# Designing a helical minibinder for a Kangiella DUF2059 protein

A largely hydrophobic, helical surface poses a problem of fit: many nonpolar side chains can cover it, but any polar group buried among them needs a hydrogen-bond partner to repay the loss of water. Such a surface is offered by our target, a DUF2059 domain-containing protein from Kangiella. All structures and binding effects here are model predictions, and experiments might show otherwise.

Target sequence: MKKLLMSLFLLGVVGIASASDDISQSHKNAALELLSTMKMGEQFSGALETSIDAQLKMNPSMARYRQTFLDFYDQYVRWEDVKERFAMLYAKNFTQSEIEDINDFYSTQTGQKVALLTTTLMEEGMRLGEQLVLENQSELVRMIQEADKQ

Starting binder, with two helices and 83 residues: SSSSSSRRRRLLLRFLLGLNFFFLFFFLMNGLAAPLAYAESKGNKRLARALRRVMEKVVRDFIRAMRRLISRVEKEEEEEEER

In silico complex, binder last:
Amino acid sequence: MKKLLMSLFLLGVVGIASASDDISQSHKNAALELLSTMKMGEQFSGALETSIDAQLKMNPSMARYRQTFLDFYDQYVRWEDVKERFAMLYAKNFTQSEIEDINDFYSTQTGQKVALLTTTLMEEGMRLGEQLVLENQSELVRMIQEADKQ
Amino acid sequence: SSSSSSRRRRLLLRFLLGLNFFFLFFFLMNGLAAPLAYAESKGNKRLARALRRVMEKVVRDFIRAMRRLISRVEKEEEEEEER
């Protein structure tokens, strides 16, 4: 169970990332510093809690396991376990200079305020995406069945 | 009963994983959108172009990852039904 859940969660992160063989340590360190400035680690647990709550709302029969899911992620899927992979998403897609420019923005008072609002915007976006999928679930099933015929 | 419990658990895992993909997508995109607006307001065209390119790539990679996940879950369900 632990290995499967870790693999499924990280599949999305790996699926976004591609080859990265030649990225220098200073480039990686710049990306890690950016994530720290963005307070991404501090937001990670809250964002996971929000995702869990959204999914449990859709499946109330699993609501009694809420704390079990939170404890699992707090223990086995921590920011320290995944932060290098998140840093590589930035390092693979931006030069070190570009990462430093982004970090300069997030180091401002306005940048810090934006970082704090990111969690709220993610919650609203997740809820909207979920709503749209649910409202169009029959069409999604039809499109999948059509794709399977080809 | 144990078959019913097993199916319910797999359905919950599918929903949790799907929402995790949407969460990661919005988490990354919101982290890029404000720097883009800032780069544009300051006339930093090089950084703005890089941010737009990466946001477009994130969308494409997210869609690809969702297709792989859906296919993998369907394969696991077929294997379980064959037991």
């Amino acid at each position: 169970m632990k290995k499967l859940l870790m693999s499924l969660f990280l599949l999305g992160v790996v699926g976004i990332a591609s080859a990265s063989d030649d990225i220098s340590q200073s480039h990686k360190n710049a990306a890690l510093e950016l994530l720290s400035t963005m307070k991404m680690g501090e937001q990670f647990s809250g964002a996971l809690e929000t995702s869990i709550d959204a999914q449990l709302k859709m499946n109330p029969s699993m609501a009694r396991y809420r704390q079990t899911f939170l404890d699992f992620y707090d223990q086995y899927v921590r920011w320290e376990d995944v932060k290098e992979r998140f840093a590589m998403l930035y390092a693979k897609n931006f030069t070190q200079s570009e990462i430093e420019d982004i970090n300069d923005f997030y180091s401002t008072q306005t940048g810090q305020k934006v970082a704090l609002l990111t969690t709220t915007l993610m919650e609203e976006g997740m809820r909207l995406g979920e709503q749209l999928v649910l409202e169009n679930q029959s069409e999604l099933v039809r499109m999948i069945q059509e794709a399977d015929k080809q | 009963s144990s078959s019913s419990s097993s199916r319910r658990r797999r359905l919950l895992l599918r929903f949790l994983l799907g929402l995790n993909f949407f969460f990661l997508f919005f988490f990354l995109m919101n982290g890029l959108a404000a720097p883009l607006a800032y780069a544009e307001s300051k006339g930093n065209k090089r950084l703005a172009r890089a941010l737009r390119r990466v946001m477009e790539k994130v969308v494409r990679d997210f869609i690809r990852a969702m297709r792989r996940l859906i296919s993998r879950v369907e394969k696991e369900e077929e294997e379980e039904e064959e037991r």

Each step makes substitutions in the template, the best binder so far, and is judged against it. Substitutions come in groups, so explanations are inferences.

Step 1. Changing phenylalanine 15 to leucine, leucine 24 to phenylalanine and glycine 31 to alanine, all in the first helix, is predicted to destabilize the complex. Binder residue 15 trades target Gln55 for Phe69, while residue 24 leaves target Phe86 for Phe9 and Gly12. Contacts with target Met1 and Leu11 also disappear, so the new packing may not repay the losses.

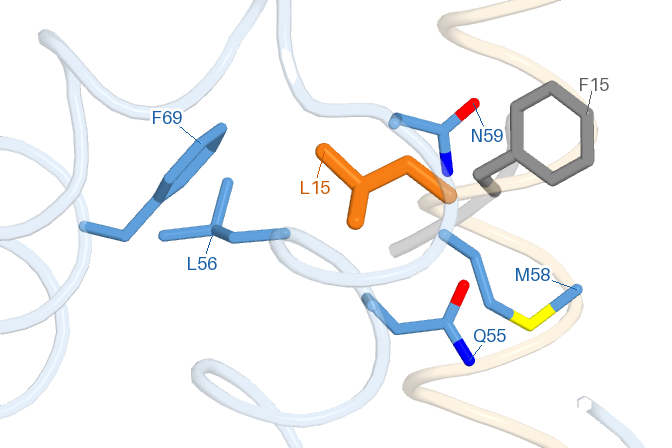
Phenylalanine 15 to leucine near target Gln55 and Phe69, with the old side chain gray, the new one orange and target residues blue. These views use one predicted model apiece and draw its polar contacts as dashes; a bond that most other predictions lack is treated as absent in the text.

Step 2. Alanine 34 to serine, proline 35 to serine and leucine 47 to glutamine are predicted to destabilize the complex greatly. No reliable binding arrangement emerges. In the template, Ala34 and Pro35 together cover target Ile102, Phe105, Tyr106 and Val114, a mostly nonpolar patch where hydroxyl groups may be costly to bury.

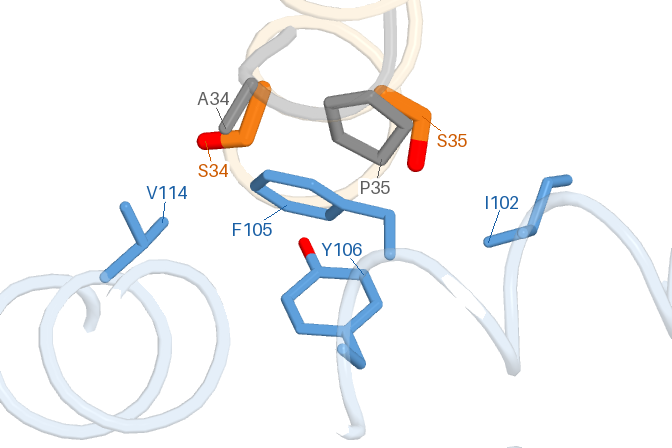
Alanine 34 and proline 35 to serine, laid onto the template's pose near target Ile102, Phe105, Tyr106 and Val114.

Step 3. With phenylalanine 22 to tyrosine, leucine 32 to asparagine and glutamate 74 to aspartate, the prediction is a destabilized complex. The binder shifts and its Tyr22 reaches target Ser51, but Asn32 only grazes target Phe94, which leucine covered. An amide is probably a poor partner for that ring. Position 74 makes no lasting contact either way.

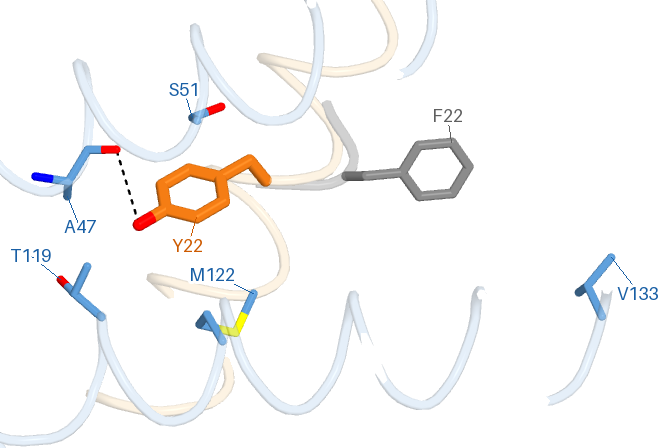
Phenylalanine 22 to tyrosine near target Ala47, Ser51 and Met122.

Step 4. Leucine 12 to serine, leucine 19 to tyrosine and proline 35 to alanine bring a large predicted destabilization. The model cannot place this binder with confidence. The original residues touch target Met62 and Phe69, Gln55, and the Phe105 patch, respectively. Both variants lacking Pro35 lose their pose, which casts suspicion on that change without isolating it.

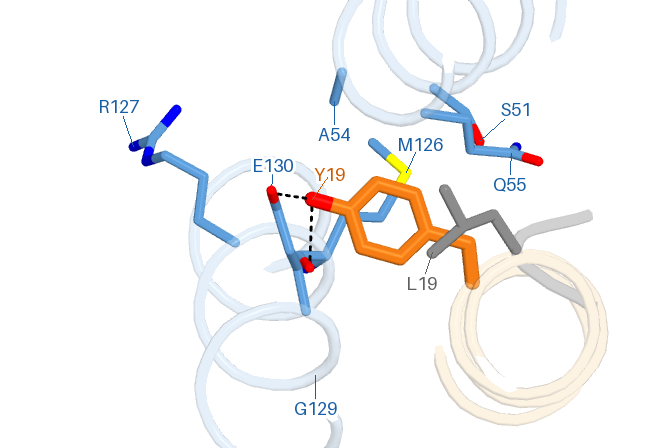
Leucine 19 to tyrosine near target Ser51, Ala54, Gln55 and Met126.

Step 5. Phenylalanine 23 to asparagine, phenylalanine 27 to leucine and tyrosine 38 to tryptophan are predicted to stabilize the complex. Asn23 keeps its contact with target Ala47 and adds a hydrogen bond to target Ser51. Leu27 reaches beyond target Met40 to Gln43, Phe44, Ala47 and Phe86, while Trp38 stays on target Phe105. Removing two bulky rings may let the helix seat better. All three enter the template.

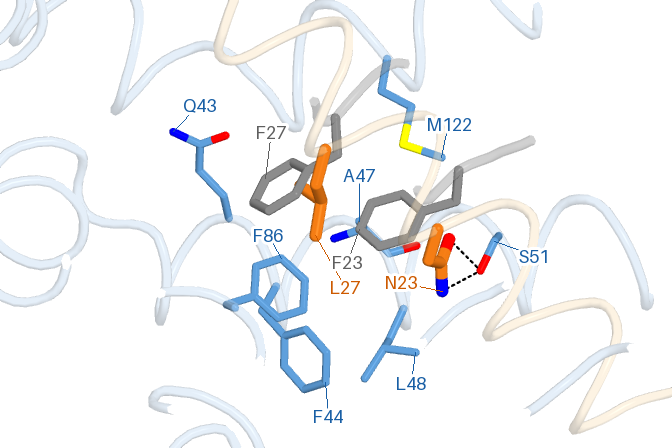
Phenylalanine 27 to leucine and phenylalanine 23 to asparagine near target Gln43, Phe44, Ala47 and Ser51.

Step 6. Phenylalanine 15 to leucine, leucine 19 to tyrosine and leucine 27 to isoleucine leave predicted stability about the same. As the binder shifts, residue 15 gives up most of its packing and residue 27 retains only target Met40 and Gln43. New contacts from binder Asn23 to target Met122, and binder Asn30 to target Thr118, may compensate.

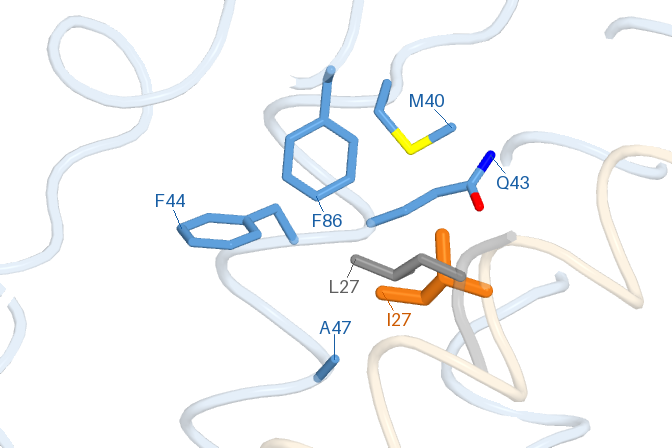
Leucine 27 to isoleucine near target Met40, Gln43, Phe44, Ala47 and Phe86.

Step 7. Combining leucine 19 to tyrosine, asparagine 30 to isoleucine and glycine 31 to asparagine is predicted to stabilize the complex. Tyr19 exchanges target Ile52 and Tyr73 for Ala54, Met58 and Met126. Ile30 packs against target Thr118 and Met122, where asparagine made little contact. Asn31 keeps the backbone hydrogen bond to target Tyr106 and adds side-chain bonds to it and Gln43, plausibly paying for its burial. All three are carried forward.

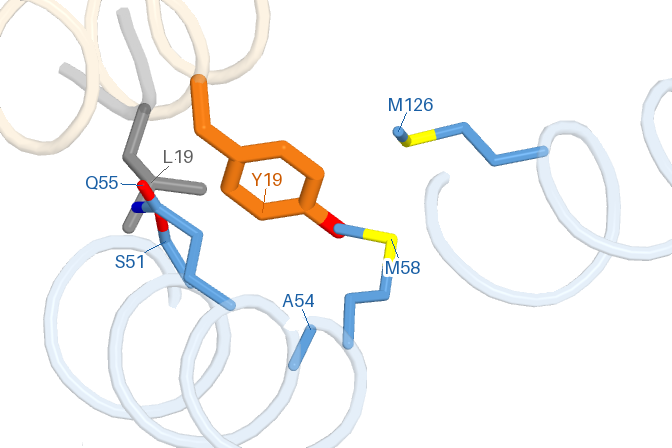
Leucine 19 to tyrosine, with the old binder laid onto the new pose, near target Ala54, Gln55, Met58 and Met126.

Step 8. For phenylalanine 21 to serine, leucine 47 to lysine and leucine 51 to methionine, the model predicts a strongly destabilized complex. It finds no dependable pose. Lysine might seem suited to target Glu98 and Asp101, but the group disturbs nonpolar packing on both helices, including binder Phe21 against target Gly12 and binder Leu51 against target Phe94.

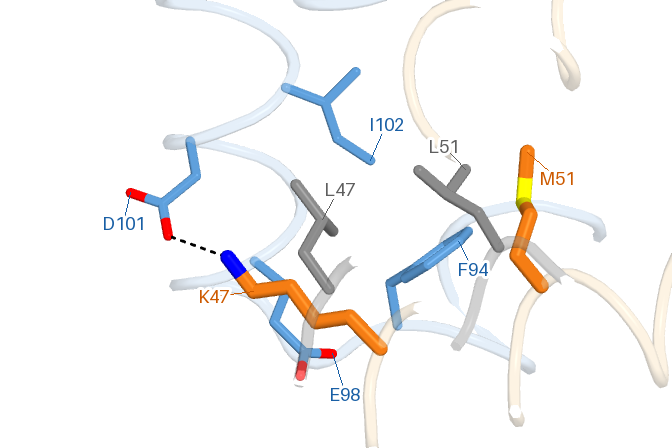
Leucine 47 to lysine and leucine 51 to methionine near target Phe94, Glu98, Asp101 and Ile102.

Step 9. Arginine 9 to lysine, tyrosine 19 to phenylalanine and lysine 57 to histidine make little predicted difference. Phe19 still lies against target Ala54 and Met126, suggesting that the hydroxyl is dispensable. Positions 9 and 57 hardly engage the target before or after.

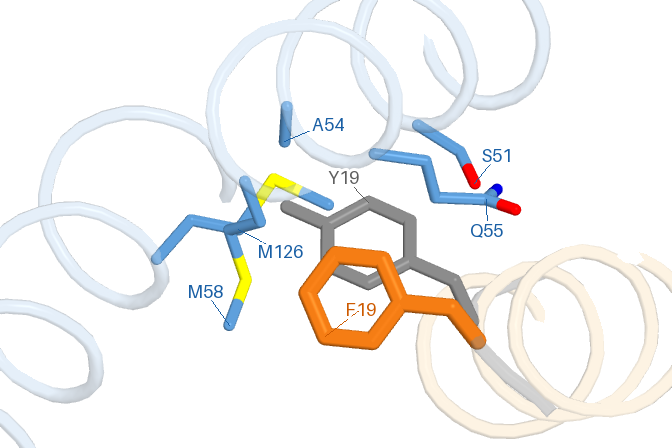
Tyrosine 19 to phenylalanine near target Ala54, Gln55 and Met126.

Step 10. After asparagine 20 to phenylalanine, arginine 46 to glycine and leucine 47 to isoleucine, predicted stability holds steady. Residue 20 swaps hydrogen bonds to target Ser51 and Tyr73 for packing on Phe44, Leu48 and Val77, perhaps an even trade. Ile47 preserves a branched nonpolar contact with target Glu98, and position 46 stays uninvolved.

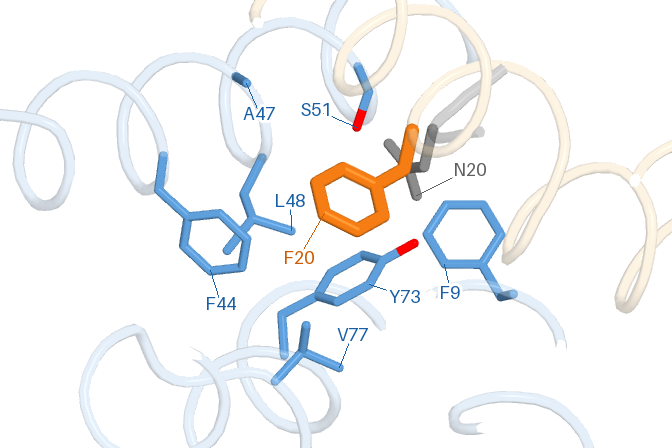
Asparagine 20 to phenylalanine near target Phe44, Leu48, Ser51, Tyr73 and Val77.

Step 11. Arginine 8 to aspartate, phenylalanine 15 to methionine and leucine 28 to tryptophan are predicted to be roughly neutral. Met15 keeps touching target Gln55 but leaves Phe69. Trp28 stays on target Leu89 and trades Phe86 for Val14 and Tyr90, so this spot seems to have room for a larger side chain.

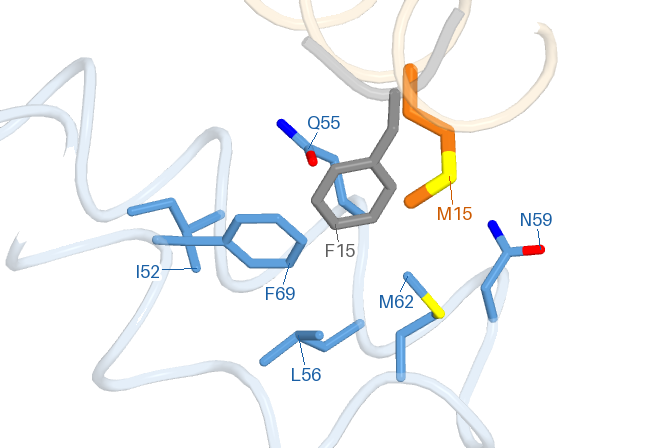
Phenylalanine 15 to methionine near target Gln55, Asn59 and Phe69.

Step 12. Phenylalanine 15 to leucine, tyrosine 19 to serine and tryptophan 38 to valine are predicted to destabilize the complex. Leu15 makes no persistent contact, and Ser19 appears too short to replace the ring's packing on target Ala54, Met58 and Met126. Val38 still reaches target Phe105.

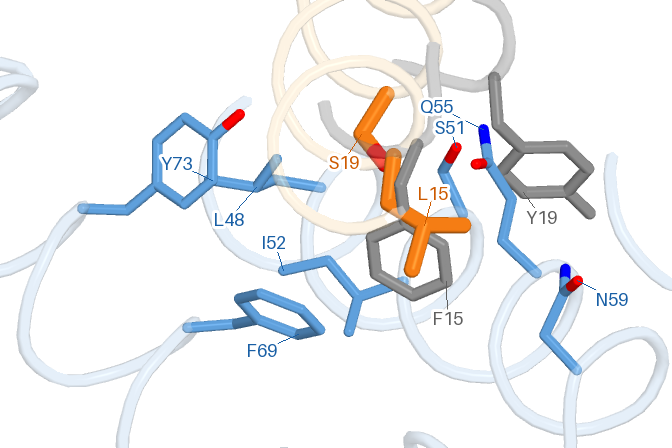
Tyrosine 19 to serine and phenylalanine 15 to leucine near target Ser51, Gln55, Phe69 and Tyr73.

Step 13. Leucine 17 to proline, leucine 24 to tyrosine and leucine 27 to isoleucine scarcely alter predicted stability. Residue 17 loses target Leu8 and Phe9, and proline usually strains a helix. Tyr24 gaining target Ala47 and Leu48, and Ile27 reaching target Met122, may offset this.

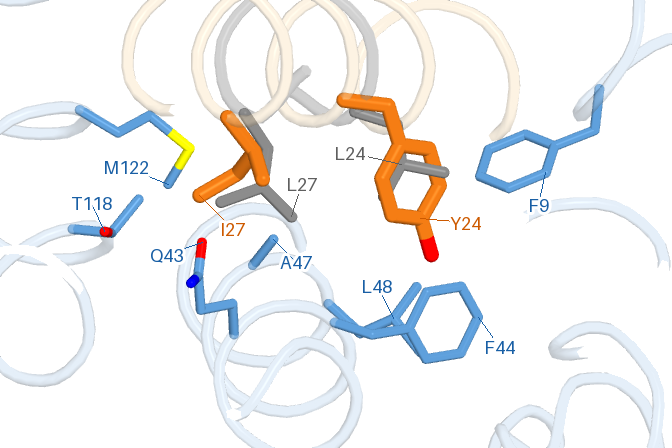
Leucine 27 to isoleucine and leucine 24 to tyrosine near target Phe9, Phe44, Ala47 and Met122.

Step 14. With asparagine 23 to glutamate, valine 54 to threonine and alanine 65 to leucine, the complex is predicted to be about as stable. Glu23 loses the hydrogen bond to target Ser51 but packs against it and adds Met126. Thr54, shaped like valine, keeps target Asn93 and Phe94, while Leu65 settles against target Gly12.

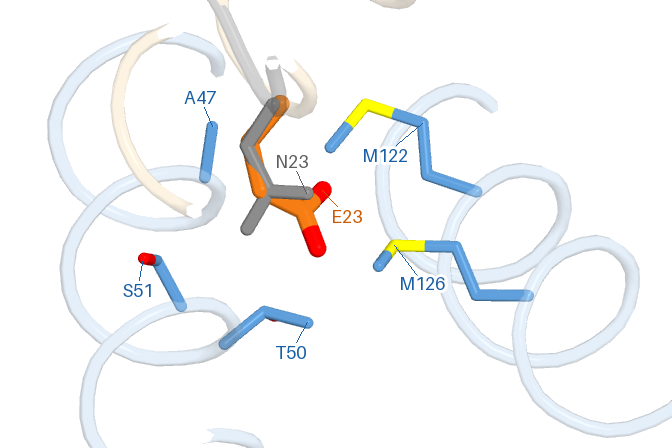
Asparagine 23 to glutamate near target Ser51, Met122 and Met126.

Step 15. Leucine 12 to serine, phenylalanine 15 to leucine and leucine 27 to isoleucine are predicted to stabilize the complex. Residues 12 and 15 both leave target Phe69, but Ser12 hydrogen-bonds to target Gln55 and touches Met62. Ile27 trades target Met40 for Ala47 and Met122. Each substitution has appeared in a step that brought no gain, so the benefit likely depends on context. All three join the template.

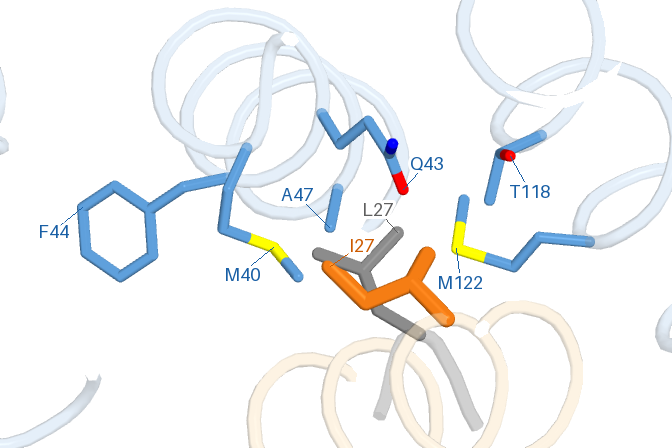
Leucine 27 to isoleucine near target Met40, Gln43, Ala47, Thr118 and Met122.

Step 16. Leucine 16 to methionine, leucine 17 to asparagine and isoleucine 27 to alanine are predicted to destabilize the complex severely. Residue 16 loses target Ser51, Ile52, Phe69 and Tyr73, keeping only Gln55. Asn17 leaves target Leu5 and Phe9, and Ala27 merely brushes target Thr118 and Met122. Packing thins along the helix, which probably explains the drop.

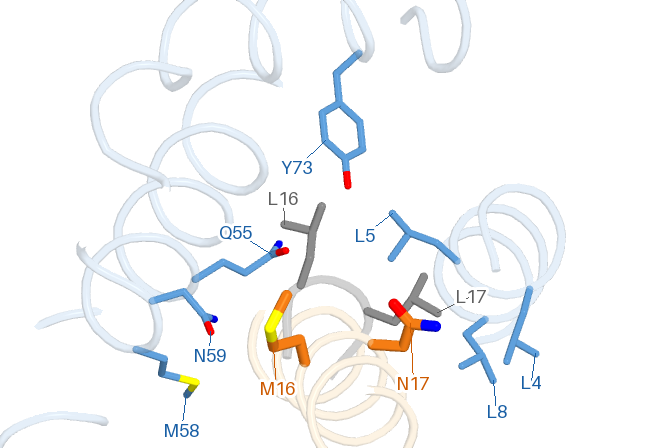
Leucine 16 to methionine and leucine 17 to asparagine near target Leu5, Leu8, Gln55 and Tyr73.

The best design comes from step 15 and includes the substitutions of steps 5 and 7. Its complex is confidently modelled and predicted to be far more stable than the starting one.

Final binder: SSSSSSRRRRLSLRLLLGYNFFNLFFILMINLAAPLAWAESKGNKRLARALRRVMEKVVRDFIRAMRRLISRVEKEEEEEEER

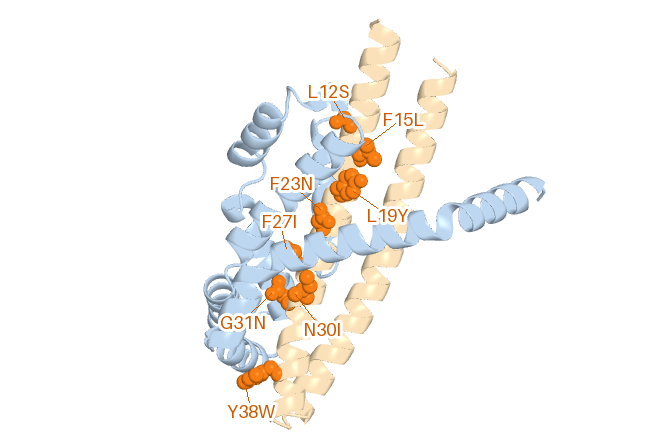
The whole final complex, with the target pale blue, the binder pale orange and side chains that differ from the start as orange spheres.

The predictions favor a long first helix that carries most of the interface through nonpolar packing. That means binder Leu16 against target Ile52 and Phe69, an aromatic ring at 19 against target Ala54 and Met126, leucine or isoleucine at 27, and Ile30 near target Thr118. Binder Ala34 and Pro35 cover the target's Phe105 patch, while Leu32 and the second helix's Leu47 and Leu51 cover target Phe94 and Ile102.

Polar residues are favored where they find partners: binder Ser12 with target Gln55, Asn23 with target Ser51, and Asn31 with target Gln43 and Tyr106. Positions 15, 20, 24 and 28 appear more forgiving. Although no substitution is tested alone, the predictions argue against very small side chains at 19 or 27, replacing Pro35, and polar residues at 32, 34 or 47.